# Side-chain replacements in a minibinder for a PIN-domain protein

The target is a predicted PIN-domain nucleic acid-binding protein from unclassified Candidatus Kentron.

Target sequence, possibly a single domain: MDVRSFTAGTPFSLRNAVRHAAGEVDAGCGAWKDSNWSTFEGRGLSIRAPDYSQILDMKQRIYIETSIPSSYYTLRADEESRTVMNWTRRWWSETAPNFTLVTGPPVIAELRQGACAAATEQRLSLLNDAELLDTTDHVREVANIYIKKRVMPKDPNGDALHLALASAHRVDVLLTWNCQHLANPNKMEHIRRVNHELGLPMPLLMTPLNYLS

Starting minibinder: MSKEEKKELLKKVYKFQLGAAEREKERMLAKGVDPEDAEETYQEKVEDAKDAYEFQLKQIEAA

Modelled complex:
Amino acid sequence: MDVRSFTAGTPFSLRNAVRHAAGEVDAGCGAWKDSNWSTFEGRGLSIRAPDYSQILDMKQRIYIETSIPSSYYTLRADEESRTVMNWTRRWWSETAPNFTLVTGPPVIAELRQGACAAATEQRLSLLNDAELLDTTDHVREVANIYIKKRVMPKDPNGDALHLALASAHRVDVLLTWNCQHLANPNKMEHIRRVNHELGLPMPLLMTPLNYLS
Amino acid sequence: MSKEEKKELLKKVYKFQLGAAEREKERMLAKGVDPEDAEETYQEKVEDAKDAYEFQLKQIEAA
């Protein structure tokens, strides 16, 4: 289900739609003069719809998978874990501002399974401003297809669901440290083929390392 | 970042992923998973980490 039924804008967060008051005037999309708002029946037909391209953030959308907040607030002190943490934090500082952040219910659930309540709270706080994608029936159907076609492991609440959320919601990038099932170059062509059969785009499957050049 | 700096960072990411695979195996054994199944899962994770490392290394060298 598309929760953002804007006629001129891109799909986006609820915040982008609710800011108001959409009654505020804006500039813009070529629909102003051609606004046959036949879906509006009132006398307010002279009231122009806001320019949704200015309200809708045209930034690409990036799905933050569980391993990203977990690495940002790692509990491990070893050099490799601290290095991954530092790269994750650098990506968050330098690159995240270029994106609209999204995440999904399985990320929240996985973070809450952590043993340290303080770390869980910190990790969840990174996602406070991210859009929470809806696990619709279509998303679950896509996840089940990934499992059936052996694209993803059999857990319907795990990596198959992460990929299905990103794909079905047409997210531009899935960001993860998981190179086994998600950022795995050996799986990318199979994922692309299955998404094409489903009529879905394929998100770029990236780690923070791929962005810092 | 220079290619050499990127390669060094990639090596540390690779070692992190090997450590994570070993820790997951330990968690599986602690939960009573059959040792042969835990070892198979571990080796799959190690192979995937190696493949990702080699793929990313080729991307760095090609740039």

Every structure and every verdict on binding here comes from a computed prediction of the interface, not from measurement.

## Contacts along both binder helices

What do K12M and D48E do together? In the binder's first helix, Lys12 forms a salt bridge with target Glu79 and rests on Thr83; in the second, Asp48 lies against target Gln180. Predicted binding is about unchanged, so the starting design remains the parent, the best design so far and the basis for each variant. Met12 touches target Glu79, Glu80 and Thr83, while Glu48 contacts Gln180 and His181 and pairs with Lys187. The binder shifts and loses contacts at its Asp51 and Ala52, so gains and losses may cancel.

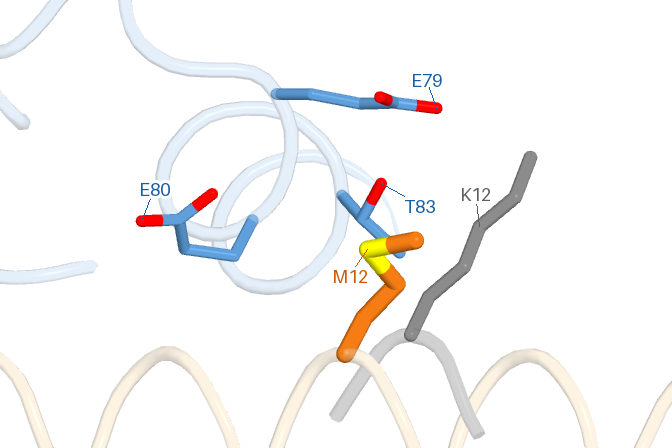
K12M beside target Glu79, Glu80 and Thr83, with the old side chain gray, the new one orange and target residues blue. Here and below, any dashes link polar atoms that lie close in one sampled model; the text goes by what most predictions agree on, which may be fewer bonds.

How does Q17V with A49M fare? Binder Gln17 hydrogen-bonds to the backbone of target Trp177 and packs against Cys179, which binder Ala49 only grazes. Predicted affinity falls sharply. Val17 hardly reaches Trp177, Met49 settles against target Gln180, and the binder moves. Valine's side chain cannot hydrogen-bond, which is a plausible cause, although the bulkier Met49 may share responsibility.

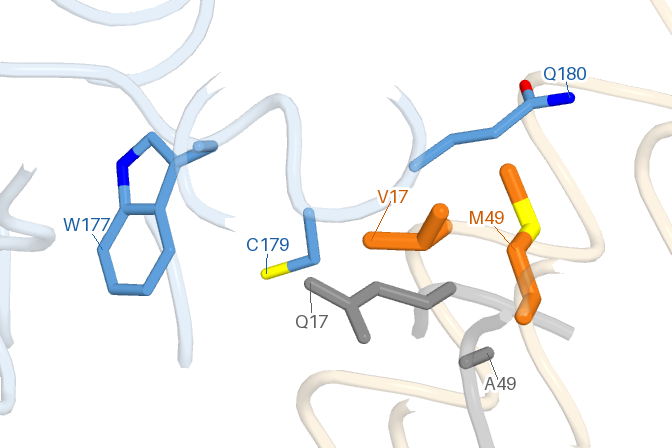
Q17V and A49M near target Trp177, Cys179 and Gln180.

What follows from K45R? Lys45, in the binder's second helix, packs against target Gln180 and hydrogen-bonds to it. The variant comes out ahead in the prediction and becomes the parent. Arg45 keeps both interactions, and binder Val13 takes over from Leu10 in touching target Leu209. Arginine's longer reach and extra hydrogen-bond donors may suit this polar loop, though the contacts show no clear cause.

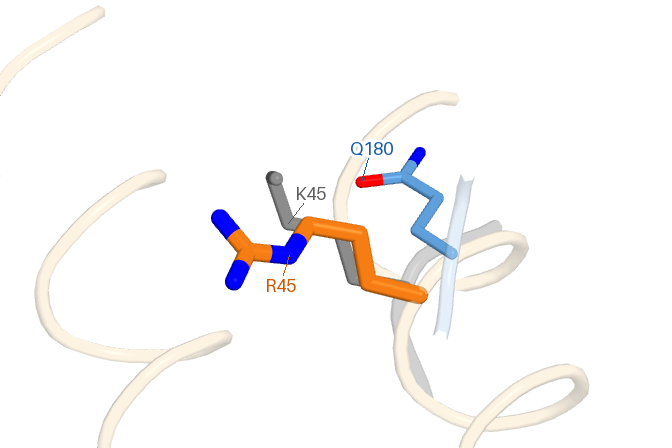
K45R beside target Gln180.

What is the effect of Q56K? Gln56, late in the binder's second helix, only brushes target Thr207, Leu209 and Asn210. Predicted affinity increases, and the replacement is carried forward. Lys56 itself makes little contact, but the binder repositions: its Phe16 reaches target Trp177, its Lys31 hydrogen-bonds to Gln113, and its Asp51 loses a hydrogen bond to Asn186. The benefit is probably indirect.

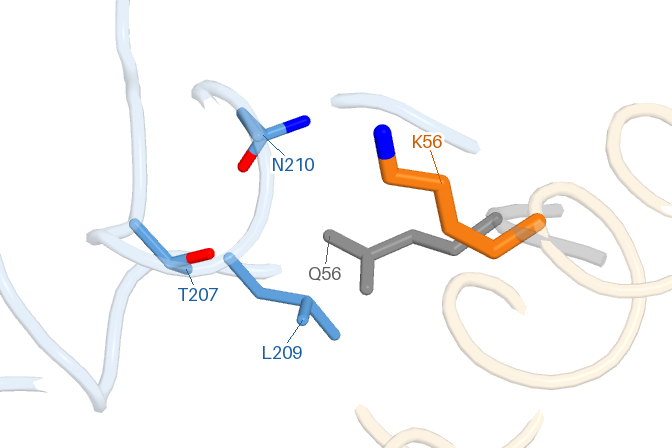
Q56K near target Thr207, Leu209 and Asn210.

## The surface around target Val84 and Trp177

How does the interface respond to F16R? Phe16, in the binder's first helix, lies against target Glu80, Ser81, Val84 and Trp177. Predicted binding is far weaker. No reliable bound arrangement emerges, so there are no new contacts to interpret. A flexible, charged side chain probably cannot replace a ring against valine and tryptophan, even with a glutamate nearby.

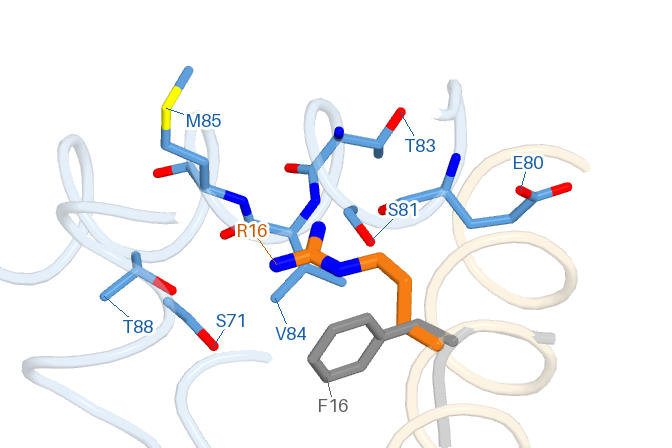
F16R overlaid on the parent's pose, near target Glu80, Ser81 and Val84.

And if F16R is combined with R45L? Besides the Phe16 contacts, this involves binder Arg45, which in the current parent forms a salt bridge with target Asp159 and touches Asn178. The variant ranks far lower, again without a dependable pose. Leucine cannot form that salt bridge, but F16R alone causes a similar collapse, so the effect of R45L is unknown.

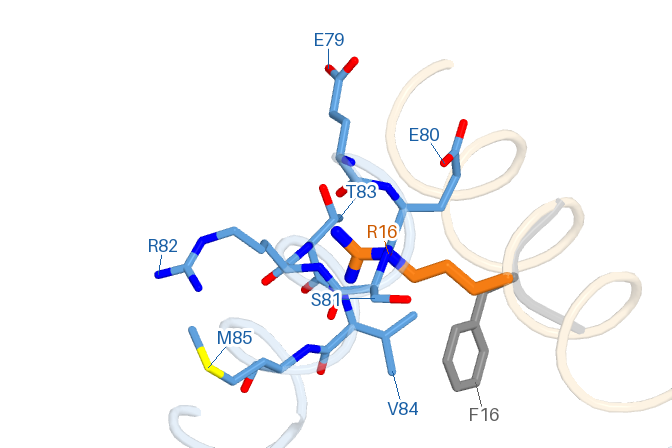
F16R from the double variant, overlaid on the parent's pose near target Glu80, Ser81 and Val84.

## The loop at target Pro153 and the patch at Trp87

What happens with E24N and T41V? Binder Glu24 has no consistent target contact, while Thr41, in the second helix, rests on target Pro153. Predicted affinity rises, making this variant the parent. Asn24 also lacks a consistent contact, but Val41 touches both Pro153 and Asp155 of the target, and binder Met28 and Glu40 join in on the same loop. Swapping a hydroxyl for a methyl may suit the nonpolar proline ring, although neither replacement is tested alone.

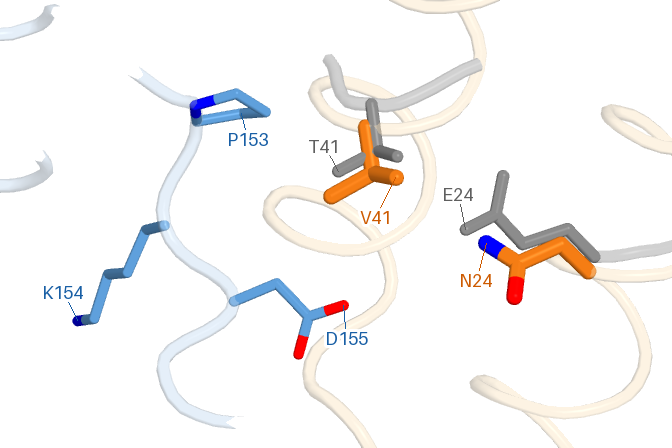
T41V, made together with E24N, near target Pro153, Lys154 and Asp155.

Where does L9S leave the design? Leu9, early in the binder's first helix, packs against target Trp87 and Leu209. It comes out far behind in the prediction. Ser9 retains only Trp87, and as the binder shifts, its Val13 leaves target Trp177 and Leu209 for Trp87. Serine is probably too small and polar to fill this hydrophobic patch and hold the helix in place.

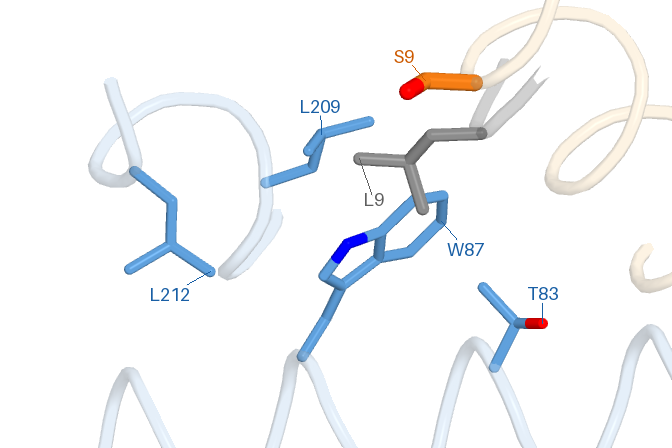
L9S among target Thr83, Trp87, Leu209 and Leu212.

## Charged side chains at the interface

What does E44M change? Glu44, in the binder's second helix, touches target Pro153 and His181, hydrogen-bonds to the histidine and forms a salt bridge with Lys187. Predicted affinity holds steady, and the parent stays. Met44 keeps the packing without the polar bonds, while binder Glu40 gains a salt bridge to target Arg150. Either packing matters most here or the new ion pair compensates.

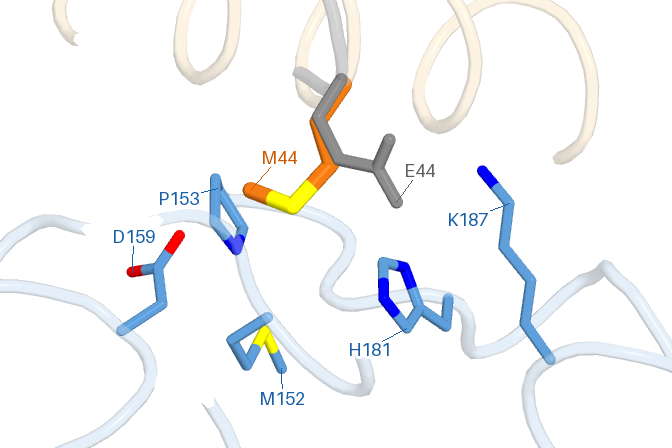
E44M near target Pro153, His181 and Lys187.

How does K12L compare with the parent? Binder Lys12 rests on target Glu79 and Thr83 and pairs with the glutamate's charge. The two designs rank about level, so Lys12 stays. Leu12 covers target Glu79, Glu80 and Thr83, and binder Glu8 comes close to the like-charged Glu79. As with methionine, packing seems able to stand in for the salt bridge.

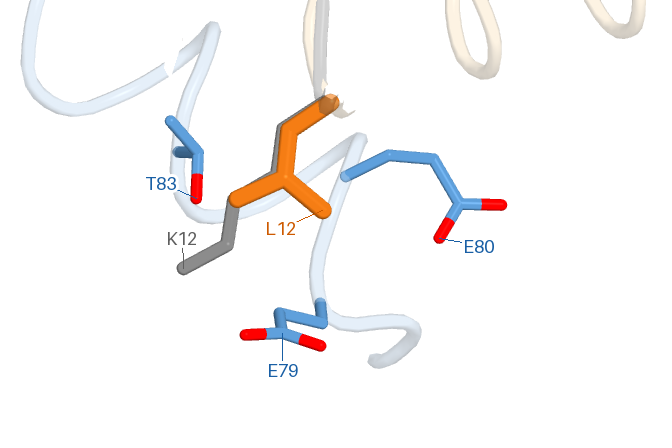
K12L beside target Glu79, Glu80 and Thr83.

What about K12R, which replaces the same binder lysine at target Glu79 and Thr83? Predicted binding is essentially the same, and the replacement is not kept. Arg12 preserves the salt bridge, touches target Glu80 and hydrogen-bonds to Thr83. Polar bonds here may gain little over those the same groups could make with water.

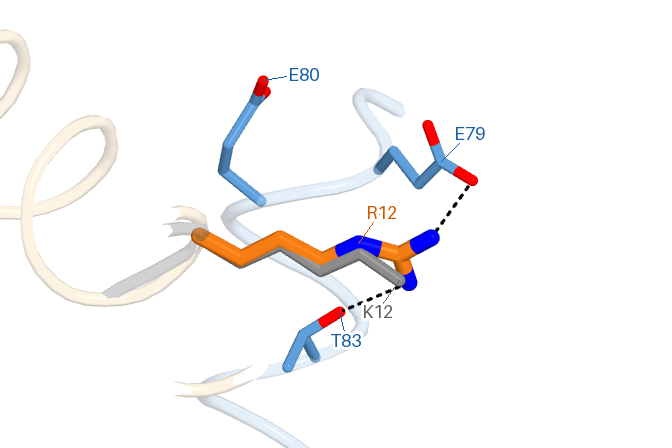
K12R beside target Glu79, Glu80 and Thr83.

What comes of D37E with D48N? Binder Asp37 forms a salt bridge with target Lys154, while binder Asp48 hydrogen-bonds to the backbone and side chain of target His181 and pairs with Lys187. Predicted affinity decreases steeply. Glu37 finds no stable partner, Asn48 bonds to target Gln180 instead, and the binder shifts, pulling its Phe16 off target Trp177. Losing the Asp48 network is a plausible cause, but the two replacements cannot be separated here.

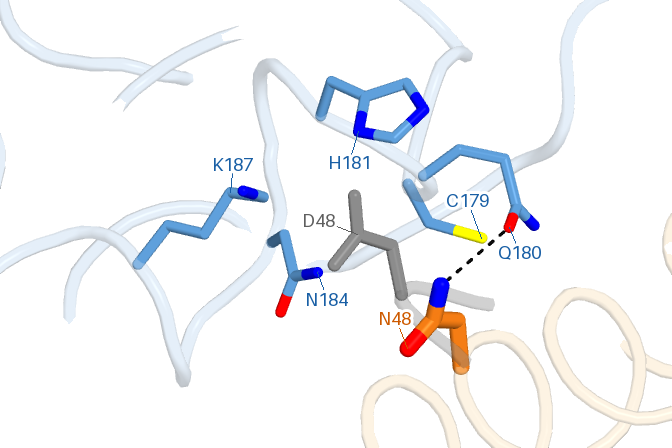
D48N, made together with D37E, near target Gln180, His181 and Lys187.

How does E40R turn out? Glu40, in the binder's second helix, lies against target Pro153. This variant ranks much lower. Arg40 makes no lasting contact, and in the altered pose binder Lys31, Asp37 and Glu44 lose contacts with target Gln113, Lys154 and Pro153, respectively. Repulsion from target Arg150 and Lys154 on that loop could explain the move.

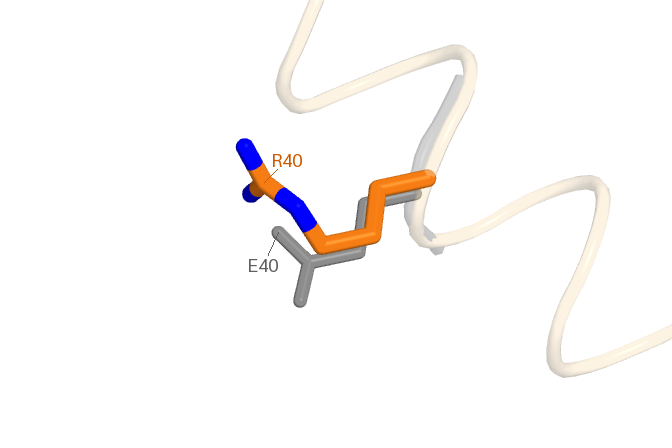
E40R with the parent binder overlaid on the variant's pose, where no target residue is near enough to draw.

What does D37N do alone? Binder Asp37 both touches target Lys154 and pairs with its charge. Predicted affinity barely moves, and the parent is retained. Asn37 still lies against Lys154, and binder Glu40 picks up a salt bridge to target Arg150. The Lys154 ion pair therefore looks dispensable, at least with a side chain of similar size.

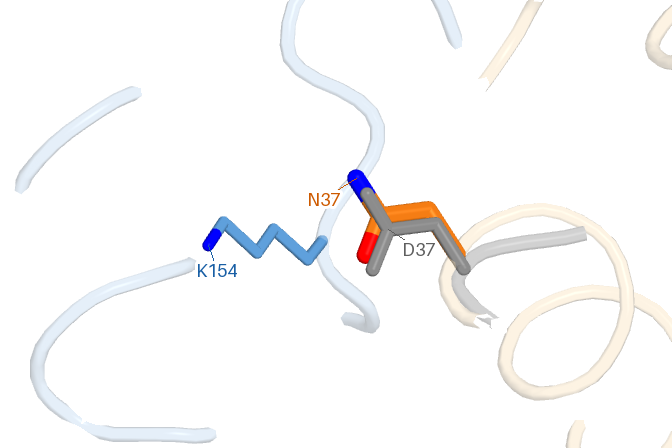
D37N beside target Lys154.

## Around target Trp177 and the loop that follows it

What is the result of F16Y? Binder Phe16 sits on target Glu80, Ser81, Val84 and Trp177. The variant comes out even in the prediction and is not adopted. Tyr16 touches the same residues. Set beside F16R, this suggests that the aromatic ring matters, while an added hydroxyl is merely tolerated.

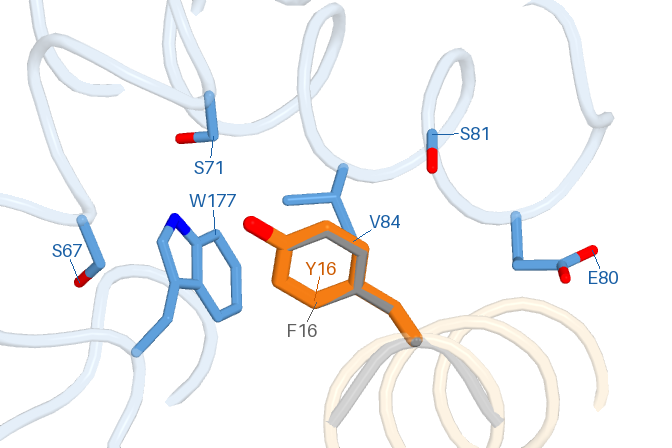
F16Y among target Glu80, Ser81, Val84 and Trp177.

How do V13F and R45K act together? Binder Val13 nestles against target Trp177 and Leu209, while binder Arg45 pairs with target Asp159 and touches Asn178. Predicted binding is much weaker. Phe13 contacts target Trp87, Trp177 and Cys179, and Lys45 forms salt bridges with Asp155 and Asp159. However, the binder shifts: its Leu9 leaves Leu209, its Phe16 leaves Trp177, and its Gln17 loses the hydrogen bond to that tryptophan's backbone. The large ring may crowd out its neighbors, though undoing the favorable K45R could also contribute.

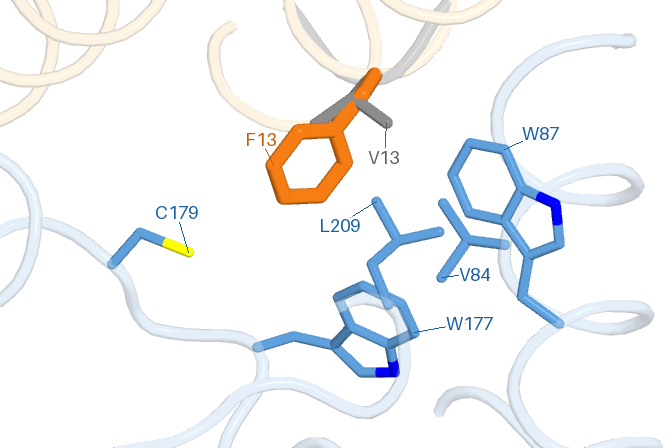
V13F with the parent binder overlaid on the variant's pose, near target Trp87, Trp177 and Leu209.

What do R23K and R45Y bring? Arg23, in the binder's first helix, lies against the like-charged target Arg76, and binder Arg45 contacts target Asp159 and Asn178. Predicted affinity falls a long way. Lys23 remains near Arg76 without packing on it, and Tyr45 rests on target Pro153 and Gln180. The binder moves, losing contacts at its Lys31, Asp37 and Glu40. Removing the positive charge beside Asp159 may be responsible, but R23K cannot be ruled out.

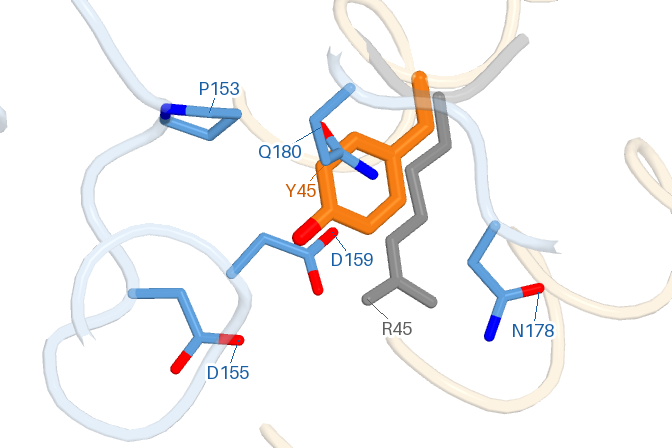
R45Y, made together with R23K, near target Pro153, Asp159 and Gln180.

What is the consequence of E47D? Glu47, in the binder's second helix, forms a salt bridge with target Lys187. The variant ranks about the same, leaving the parent in place. The shorter Asp47 scarcely reaches Lys187, perhaps at little cost because binder Glu44 and Asp48 also pair with that lysine.

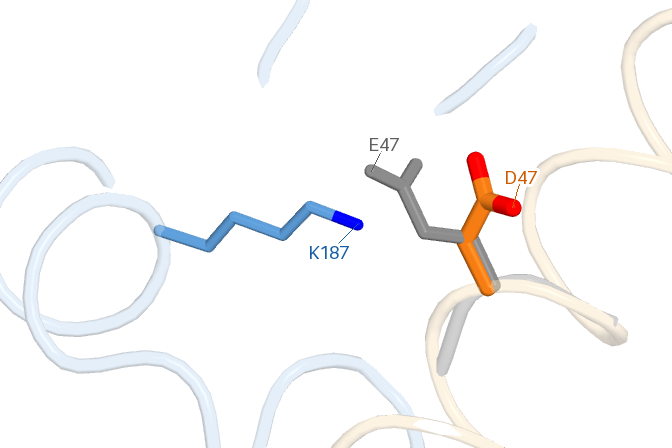
E47D beside target Lys187.

## What the target wants from a binder

The best design carries E24N, T41V, K45R and Q56K. It has a confidently modelled interface and far stronger predicted binding than the start.

Its sequence is: MSKEEKKELLKKVYKFQLGAAERNKERMLAKGVDPEDAEEVYQERVEDAKDAYEFKLKQIEAA

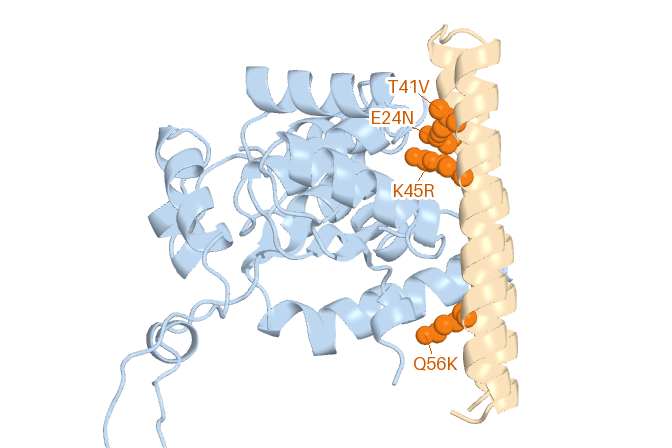
The whole final complex, with the target pale blue, the binder pale orange and side chains that differ from the start as orange spheres.

On the binder's first helix, the predictions favor a sizable hydrophobic residue at position 9 against target Trp87 and Leu209, and an aromatic ring at 16 against Val84 and Trp177. Paired replacements suggest, less firmly, keeping a compact Val13 and the hydrogen bond from Gln17 to the backbone of target Trp177.

On the second helix, they favor arginine at 45, near target Asp159, and lysine at 56, which seems to act through the pose. Val41 against target Pro153 is favored in combination with Asn24. An acidic residue at 48, by target His181 and Lys187, looks worth keeping, though it is never changed alone. Binder positions 12, 37, 44 and 47 can each give up a salt bridge with little predicted effect.

The predictions argue most clearly against a small polar residue at binder position 9 and against arginine at 16 or 40. More tentatively, they disfavor a bulky ring at 13, loss of hydrogen bonding at 17 and loss of positive charge at 45.